The target is the bacterial medium/long-chain acyl-CoA thioesterase YigI.

Target sequence: MSEQADALLAHGREVLASQPFSVLVGTELAALSPGRAELRLAIRPDLQQQYGFLHGGVVSYMADNALTYAGGAAMAAPVVTSEYKINYLRPAIGEMLIARAECLSRGRQQAVVRCDVFVLKDGEEKLCAVAQGTIARMGEGS

Starting nanobody binder, numbered sequentially along the chain: QVQLQESGGGLVQAGGSLRLSCAASGSIDDSSYVGWYRQAPGKQREFVAISNGYSSGLAGSVKGRFTISRDNAKNTVYLQMNSLEPEDTAVYYCNVFTLDNSYWGQGTQVTVSA

All structures and binding outcomes here are computed predictions, not measurements.

Problem 1. Estimate whether the binder swaps Y54D and L58M improve, impair or maintain binding.

Solution. They likely impair it severely, so the starting design remains the parent sequence, the best so far. Tyr54 in CDR2 rests on target Ala77 and Pro78 and hydrogen-bonds to target Arg137, while binder Leu58 only grazes target Glu14. The variant has no reliable pose, plausibly because aspartate cannot replace the ring's packing.

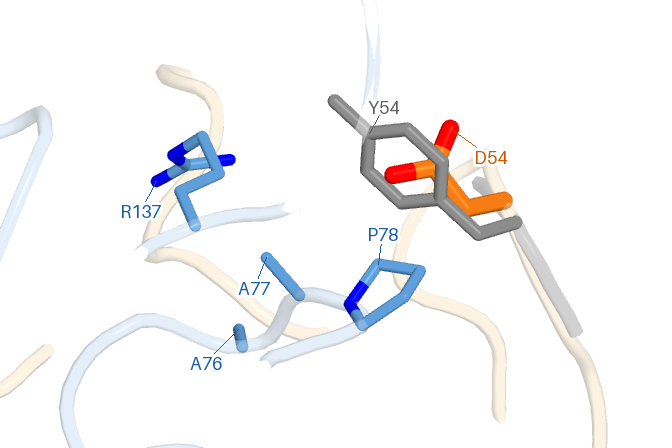
Y54D overlaid on the parent's pose near target Ala77, Pro78 and Arg137, with the old side chain gray, the new one orange and target residues blue. Dashes in these pictures mark polar contacts in a single prediction; the text goes by what most predictions agree on, which may be fewer bonds.

Problem 2. Do Y54R, S55G and G57N make the association less stable?

Solution. Yes, it is predicted to be far less stable, and the parent stays. No dependable pose emerges. Arginine at 54 could repel target Arg137, and glycine lacks the hydroxyl of binder Ser55, which hydrogen-bonds to target His11. Either might matter, as might the change at neighboring Gly57.

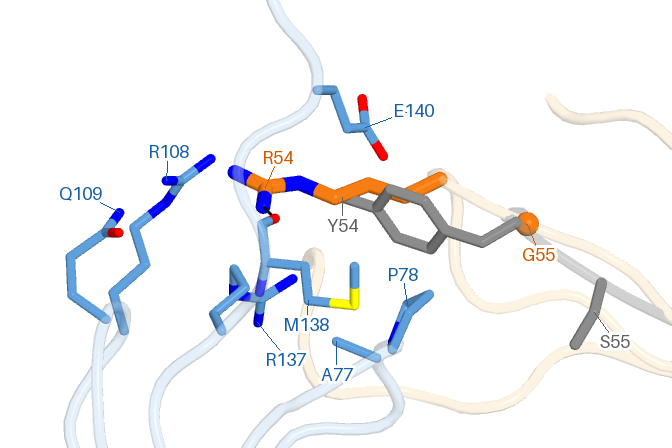
Y54R and S55G with target Ala77, Pro78 and Arg137.

Problem 3. Assuming the S56R, G57A, L99P variant were built, would it beat the parent sequence?

Solution. Probably not; predicted binding is about even, and the parent is kept. In CDR2, Arg56 stays peripheral, while Ala57 gains packing on target Ala10 and His11. In CDR3, Pro99 trades leucine's contact with target Pro34 for Ala74 and Arg106. Binder Phe47 reaches target Ala10, but binder Tyr54 loses target Ala77, so gains and losses may cancel.

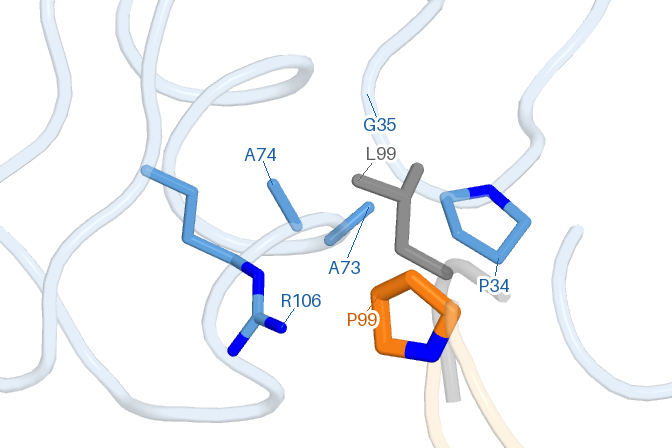
L99P with target Pro34, Ala74 and Arg106.

Problem 4. Determine whether the S56L, S102A variant retains, exceeds or falls short of the parent's binding.

Solution. It is predicted to fall short and is dropped. Ser102 in CDR3 hydrogen-bonds to target Gln4, which alanine's methyl cannot do, and framework Trp104 also loses its packing on that glutamine. Binder position 56 hardly contacts the target either way, making the losses at Gln4 the likelier cause.

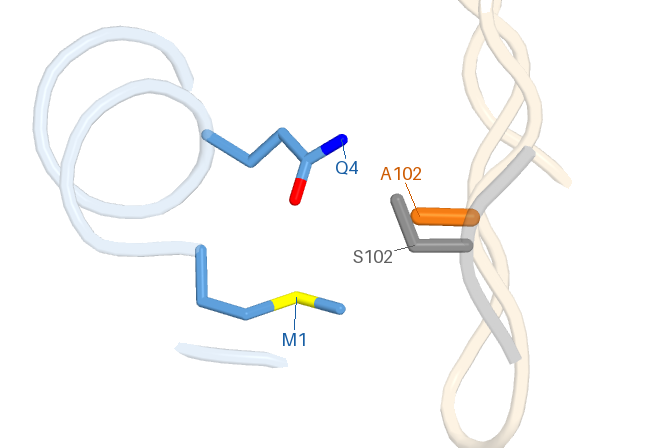
S102A with target Met1 and Gln4.

Problem 5. Were the binder to carry Y33R, Y54Q and S56T, how would it fare?

Solution. Likely far worse than the parent, which stays. Tyr33 in CDR1 lies against target Leu8, Ala73 and Ala76, a nonpolar patch that should suit a charge poorly. The binder also loses the Tyr54 ring, so the lack of a credible pose cannot be pinned on one swap.

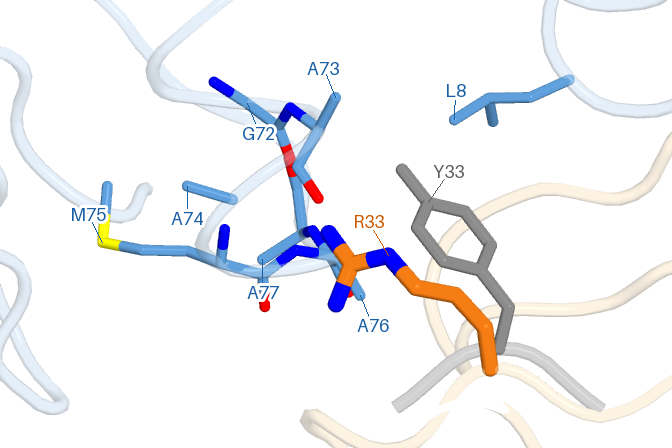
Y33R overlaid on the parent's pose near target Leu8, Ala73 and Ala76.

Problem 6. Estimate whether S55V and G57K improve, impair or maintain binding.

Solution. They likely impair it greatly and are discarded. Valine cannot make binder Ser55's hydrogen bond to target His11. Lysine at 57 could in principle pair with target Glu14, but may crowd that helix. With no trustworthy pose, both explanations are tentative.

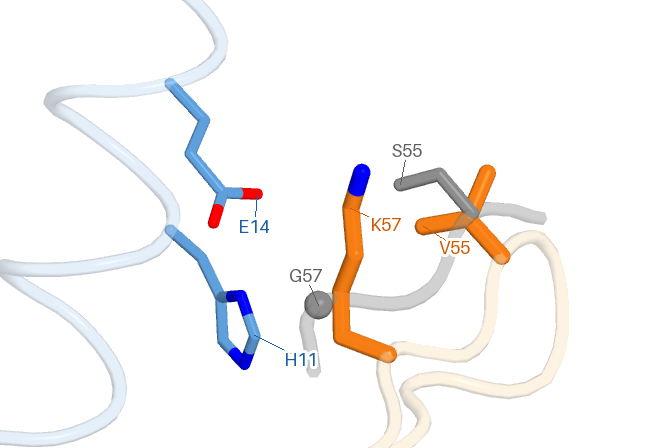
S55V and G57K with target His11 and Glu14.

Problem 7. Do I50F, T98I and L99I make the association less stable?

Solution. Yes, much less stable in the prediction, so the parent stands. Ile50 in CDR2 fits against target Ala7, Leu8 and His11, where phenylalanine may be too bulky. The CDR3 swaps near target Pro34 look milder, though the model finds no firm pose in which to check.

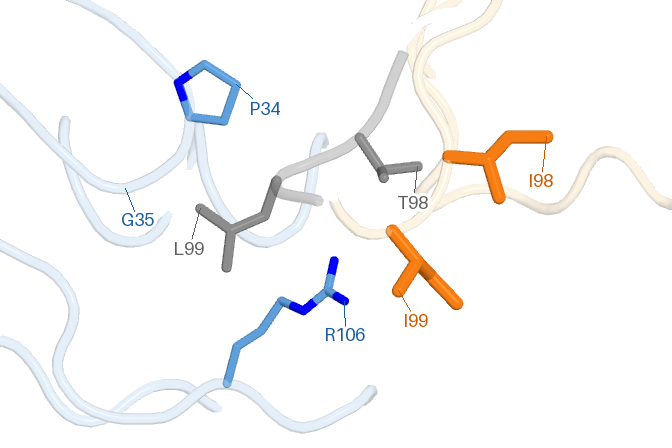
T98I and L99I overlaid on the parent's pose near target Pro34 and Arg106.

Problem 8. Assuming the Y33V, N52V variant were built, would it beat the parent?

Solution. Probably not; it is predicted to fall far short, with no settled pose, and is dropped. Valine at 33 is nonpolar but may be too short to cover tyrosine's patch. Asn52 in CDR2 hydrogen-bonds to the backbone of target Ala76, which a valine side chain cannot do.

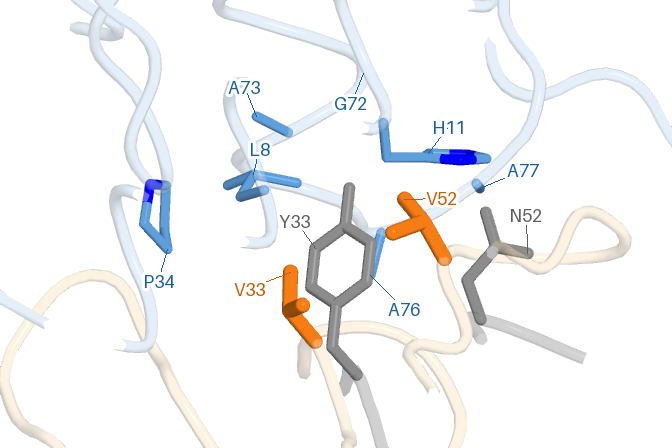
Y33V and N52V with target Leu8, Ala73 and Ala76.

Problem 9. Determine whether the Y33D, Y54I, L58I variant retains, exceeds or falls short of the parent's binding.

Solution. Predicted binding falls far short, and the parent remains. The model cannot place this variant with confidence. Both binder tyrosines lose their rings, and aspartate at 33 would put a charge by target Leu8, probably at a greater cost than the conservative swap at 58.

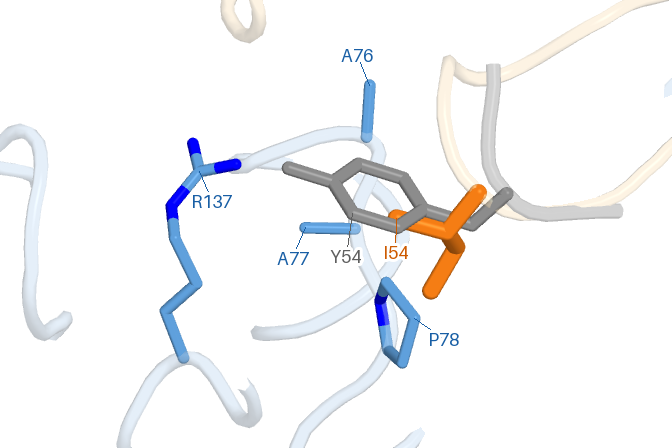
Y54I overlaid on the parent's pose near target Ala77, Pro78 and Arg137.

Problem 10. Were the binder to carry Y33T and F97Y, how would it fare?

Solution. Likely far worse, so neither swap is kept. Threonine offers little of binder Tyr33's nonpolar surface. Phe97 in CDR3 sits against target Gln4 and Pro34, where an added hydroxyl might lack room. No reliable pose is available to distinguish these effects.

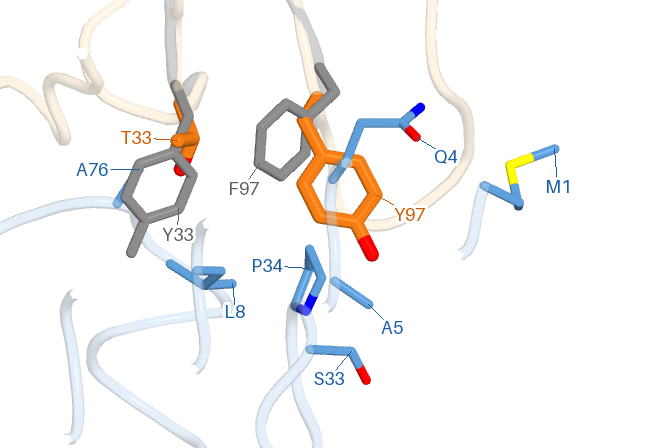
Y33T and F97Y with target Gln4, Leu8, Pro34 and Ala76.

Problem 11. Estimate whether Y54I and L99P improve, impair or maintain binding.

Solution. They likely impair it, and the parent stays. Binder Ile54 keeps target Pro78 but loses Ala77 and the hydrogen bond to Arg137, while binder Pro99 still meets target Pro34. Binder Asp29 gains a salt bridge to target Arg108, but packing on target Leu8, Ala73 and Met75 is lost. L99P was tolerated in step 3, which points toward Y54I.

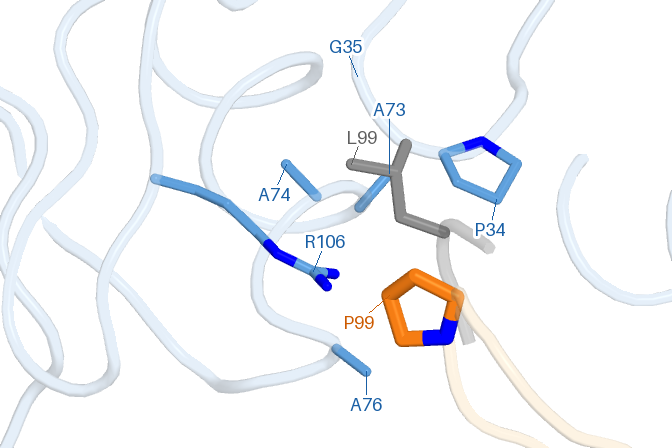
L99P with target Pro34, Ala74 and Arg106.

Problem 12. Do S31Q and S102D make the association less stable?

Solution. No, it is predicted to become more stable, and this variant becomes the parent sequence. Ser31 in CDR1 hydrogen-bonds to target Arg137 and the Met75 backbone. The longer glutamine still lies against Met75 but bonds instead to target Arg106 and the Gly107 backbone. Binder Asp102 preserves the hydrogen bond to target Gln4, and binder Leu99 gains packing on Arg106. The new reach toward Arg106 may explain the gain, though neither swap is tried alone.

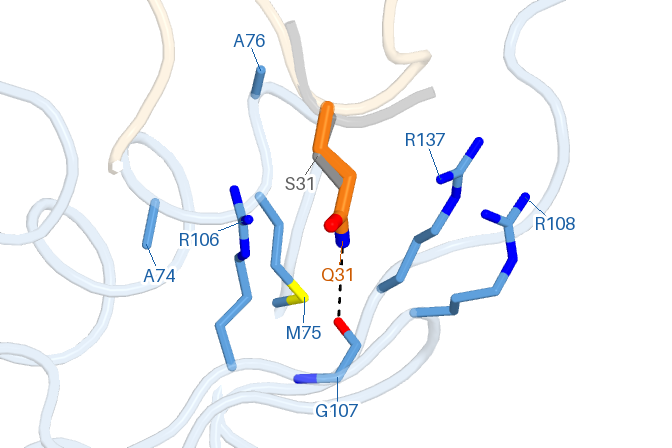
S31Q with target Met75, Arg106, Gly107 and Arg137.

Problem 13. Assuming the N52I, L58Y, N95Q variant were built, would it beat the parent?

Solution. Probably not; it is expected to bind far worse and is discarded. As in step 8, replacing binder Asn52 with a hydrocarbon side chain, unable to bond to target Ala76, accompanies the loss of a dependable pose. Enlarging binder Leu58, or Asn95 beside target Gln4, could also contribute.

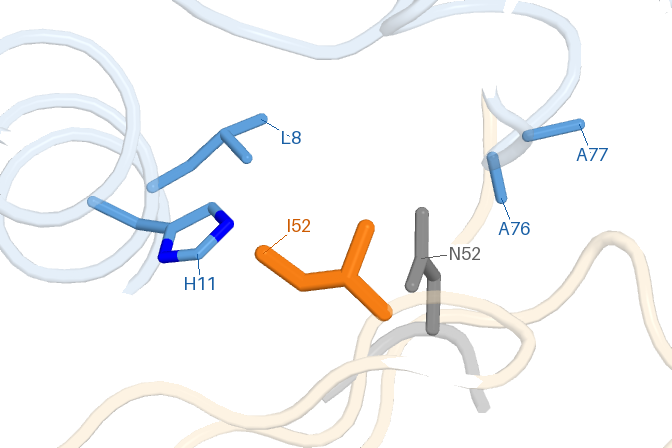
N52I with target Leu8, His11, Ala76 and Ala77.

Problem 14. Determine whether the Q31M, Y33F, L99E variant retains, exceeds or falls short of the parent's binding.

Solution. It is predicted to fall far short, with no credible pose, so the parent holds. Methionine lacks binder Gln31's hydrogen-bonding amide, and glutamate at 99 brings charge to nonpolar target Pro34, despite Arg106 nearby. Phenylalanine keeps the ring at 33, so this step cannot show whether tyrosine's hydroxyl matters.

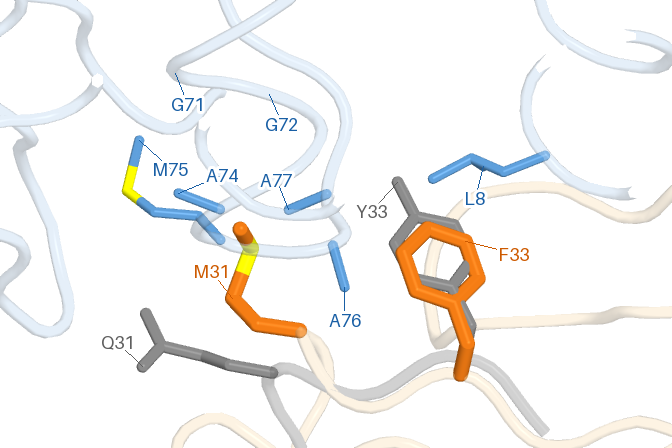
Q31M and Y33F overlaid on the parent's pose near target Leu8, Met75 and Ala76.

Problem 15. Were the binder to carry S32A and T98N, how would it fare?

Solution. Likely on par with the parent, which is retained. Before and after, binder position 32 only brushes target Ala76, and position 98 only brushes target Pro34. These edge positions seem to tolerate modest changes.

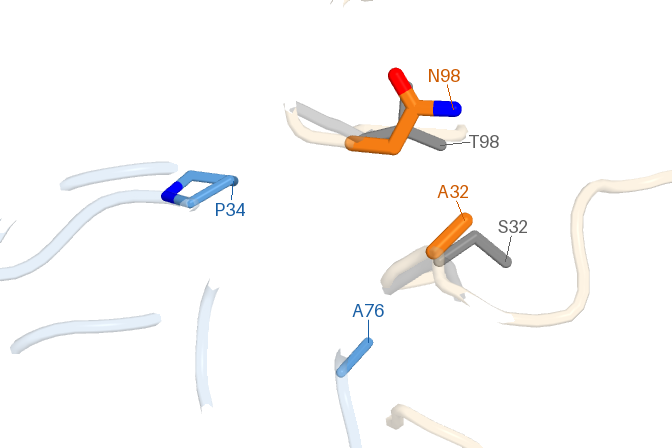
S32A and T98N with target Pro34 and Ala76.

Problem 16. Estimate whether S32A and G57T improve, impair or maintain binding.

Solution. They likely improve it, and both enter the parent sequence. Binder Gly57 scarcely reaches target His11, whereas threonine nestles against target Ala10, His11 and Glu14 and hydrogen-bonds to the latter two. Framework Phe47 also gains Ala10. Binder Ala32 remains marginal, as in step 15, so G57T is the probable source. Its hydroxyl offers bonds that the alanine of step 3 cannot.

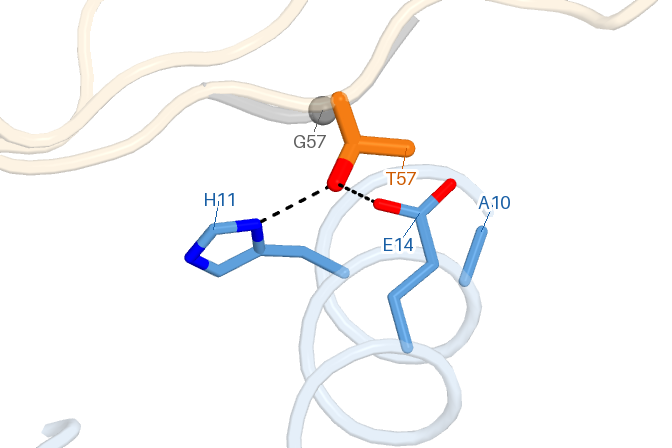
G57T with target Ala10, His11 and Glu14.

Problem 17. Do Y54D and F97S make the association less stable?

Solution. Yes, predicted stability drops sharply, and the parent stays. Small polar side chains replace the binder rings that cover target Pro78 and Pro34, and no convincing pose remains. As in step 1, a possible salt bridge to target Arg137 apparently does not compensate.

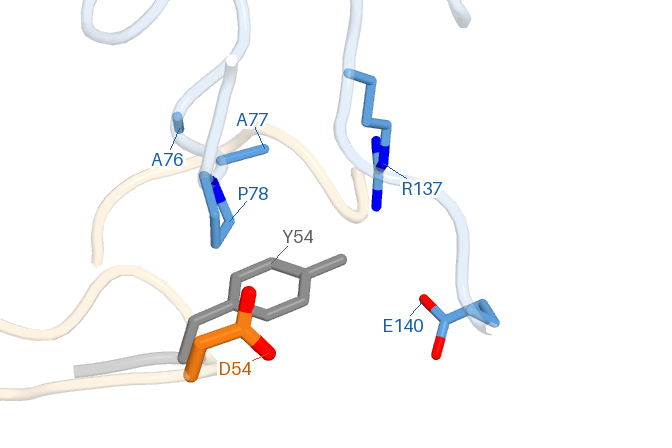
Y54D overlaid on the parent's pose near target Ala77, Pro78 and Arg137.

Problem 18. Assuming the G53N, T98N, L99I variant were built, would it beat the parent?

Solution. Most likely, yes; predicted binding improves and all three swaps are kept. Binder Asn53 has no steady target contact, Asn98 only skims target Pro34 and Arg106, and Ile99 lies against both, as leucine does. These contacts do not explain the gain. Binder Phe47 newly meets target Asp6 and binder Phe97 meets target Leu8, suggesting an indirect adjustment in fit.

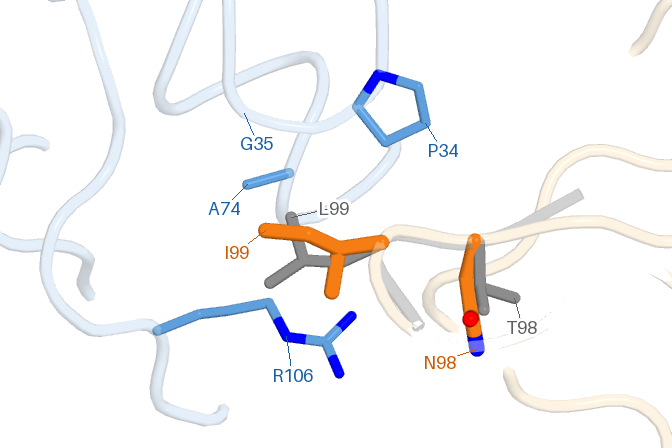
T98N and L99I with target Pro34 and Arg106.

The best design carries S31Q, S32A, G53N, G57T, T98N, L99I and S102D. It has a confidently modelled interface and is predicted to bind far better than the start.

Final sequence: QVQLQESGGGLVQAGGSLRLSCAASGSIDDQAYVGWYRQAPGKQREFVAISNNYSSTLAGSVKGRFTISRDNAKNTVYLQMNSLEPEDTAVYYCNVFNIDNDYWGQGTQVTVSA

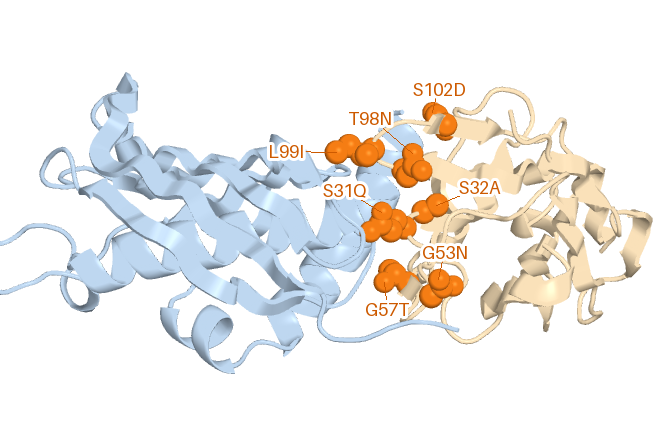
The whole final complex, with the target pale blue, the binder pale orange and side chains that differ from the start as orange spheres.

The predictions favor a binder that covers YigI's nonpolar patches with well-fitted side chains: Tyr33 on target Leu8, Ala73 and Ala76; Tyr54 on target Ala77 and Pro78; Phe47 and Ile50 along the helix at target Ala7; and Phe97 and Ile99 at target Pro34.

Around these, they favor binder hydrogen bonds from Gln31 to target Arg106 and Gly107, Asn52 to target Ala76, Ser55 and Thr57 to target His11, and Asp102 to target Gln4. Complementary charges complete the modelled interface, with binder Asp30, Asp100, Arg45 and Lys63 pairing with target Arg108, Arg106, Glu3 and Glu14, respectively.

They disfavor replacing the tyrosines at 33 and 54, removing hydrogen-bonding groups at 31, 52, 55 or 102, and possibly enlarging 50 or altering 97. Because swaps always come in groups, each of these preferences is an inference.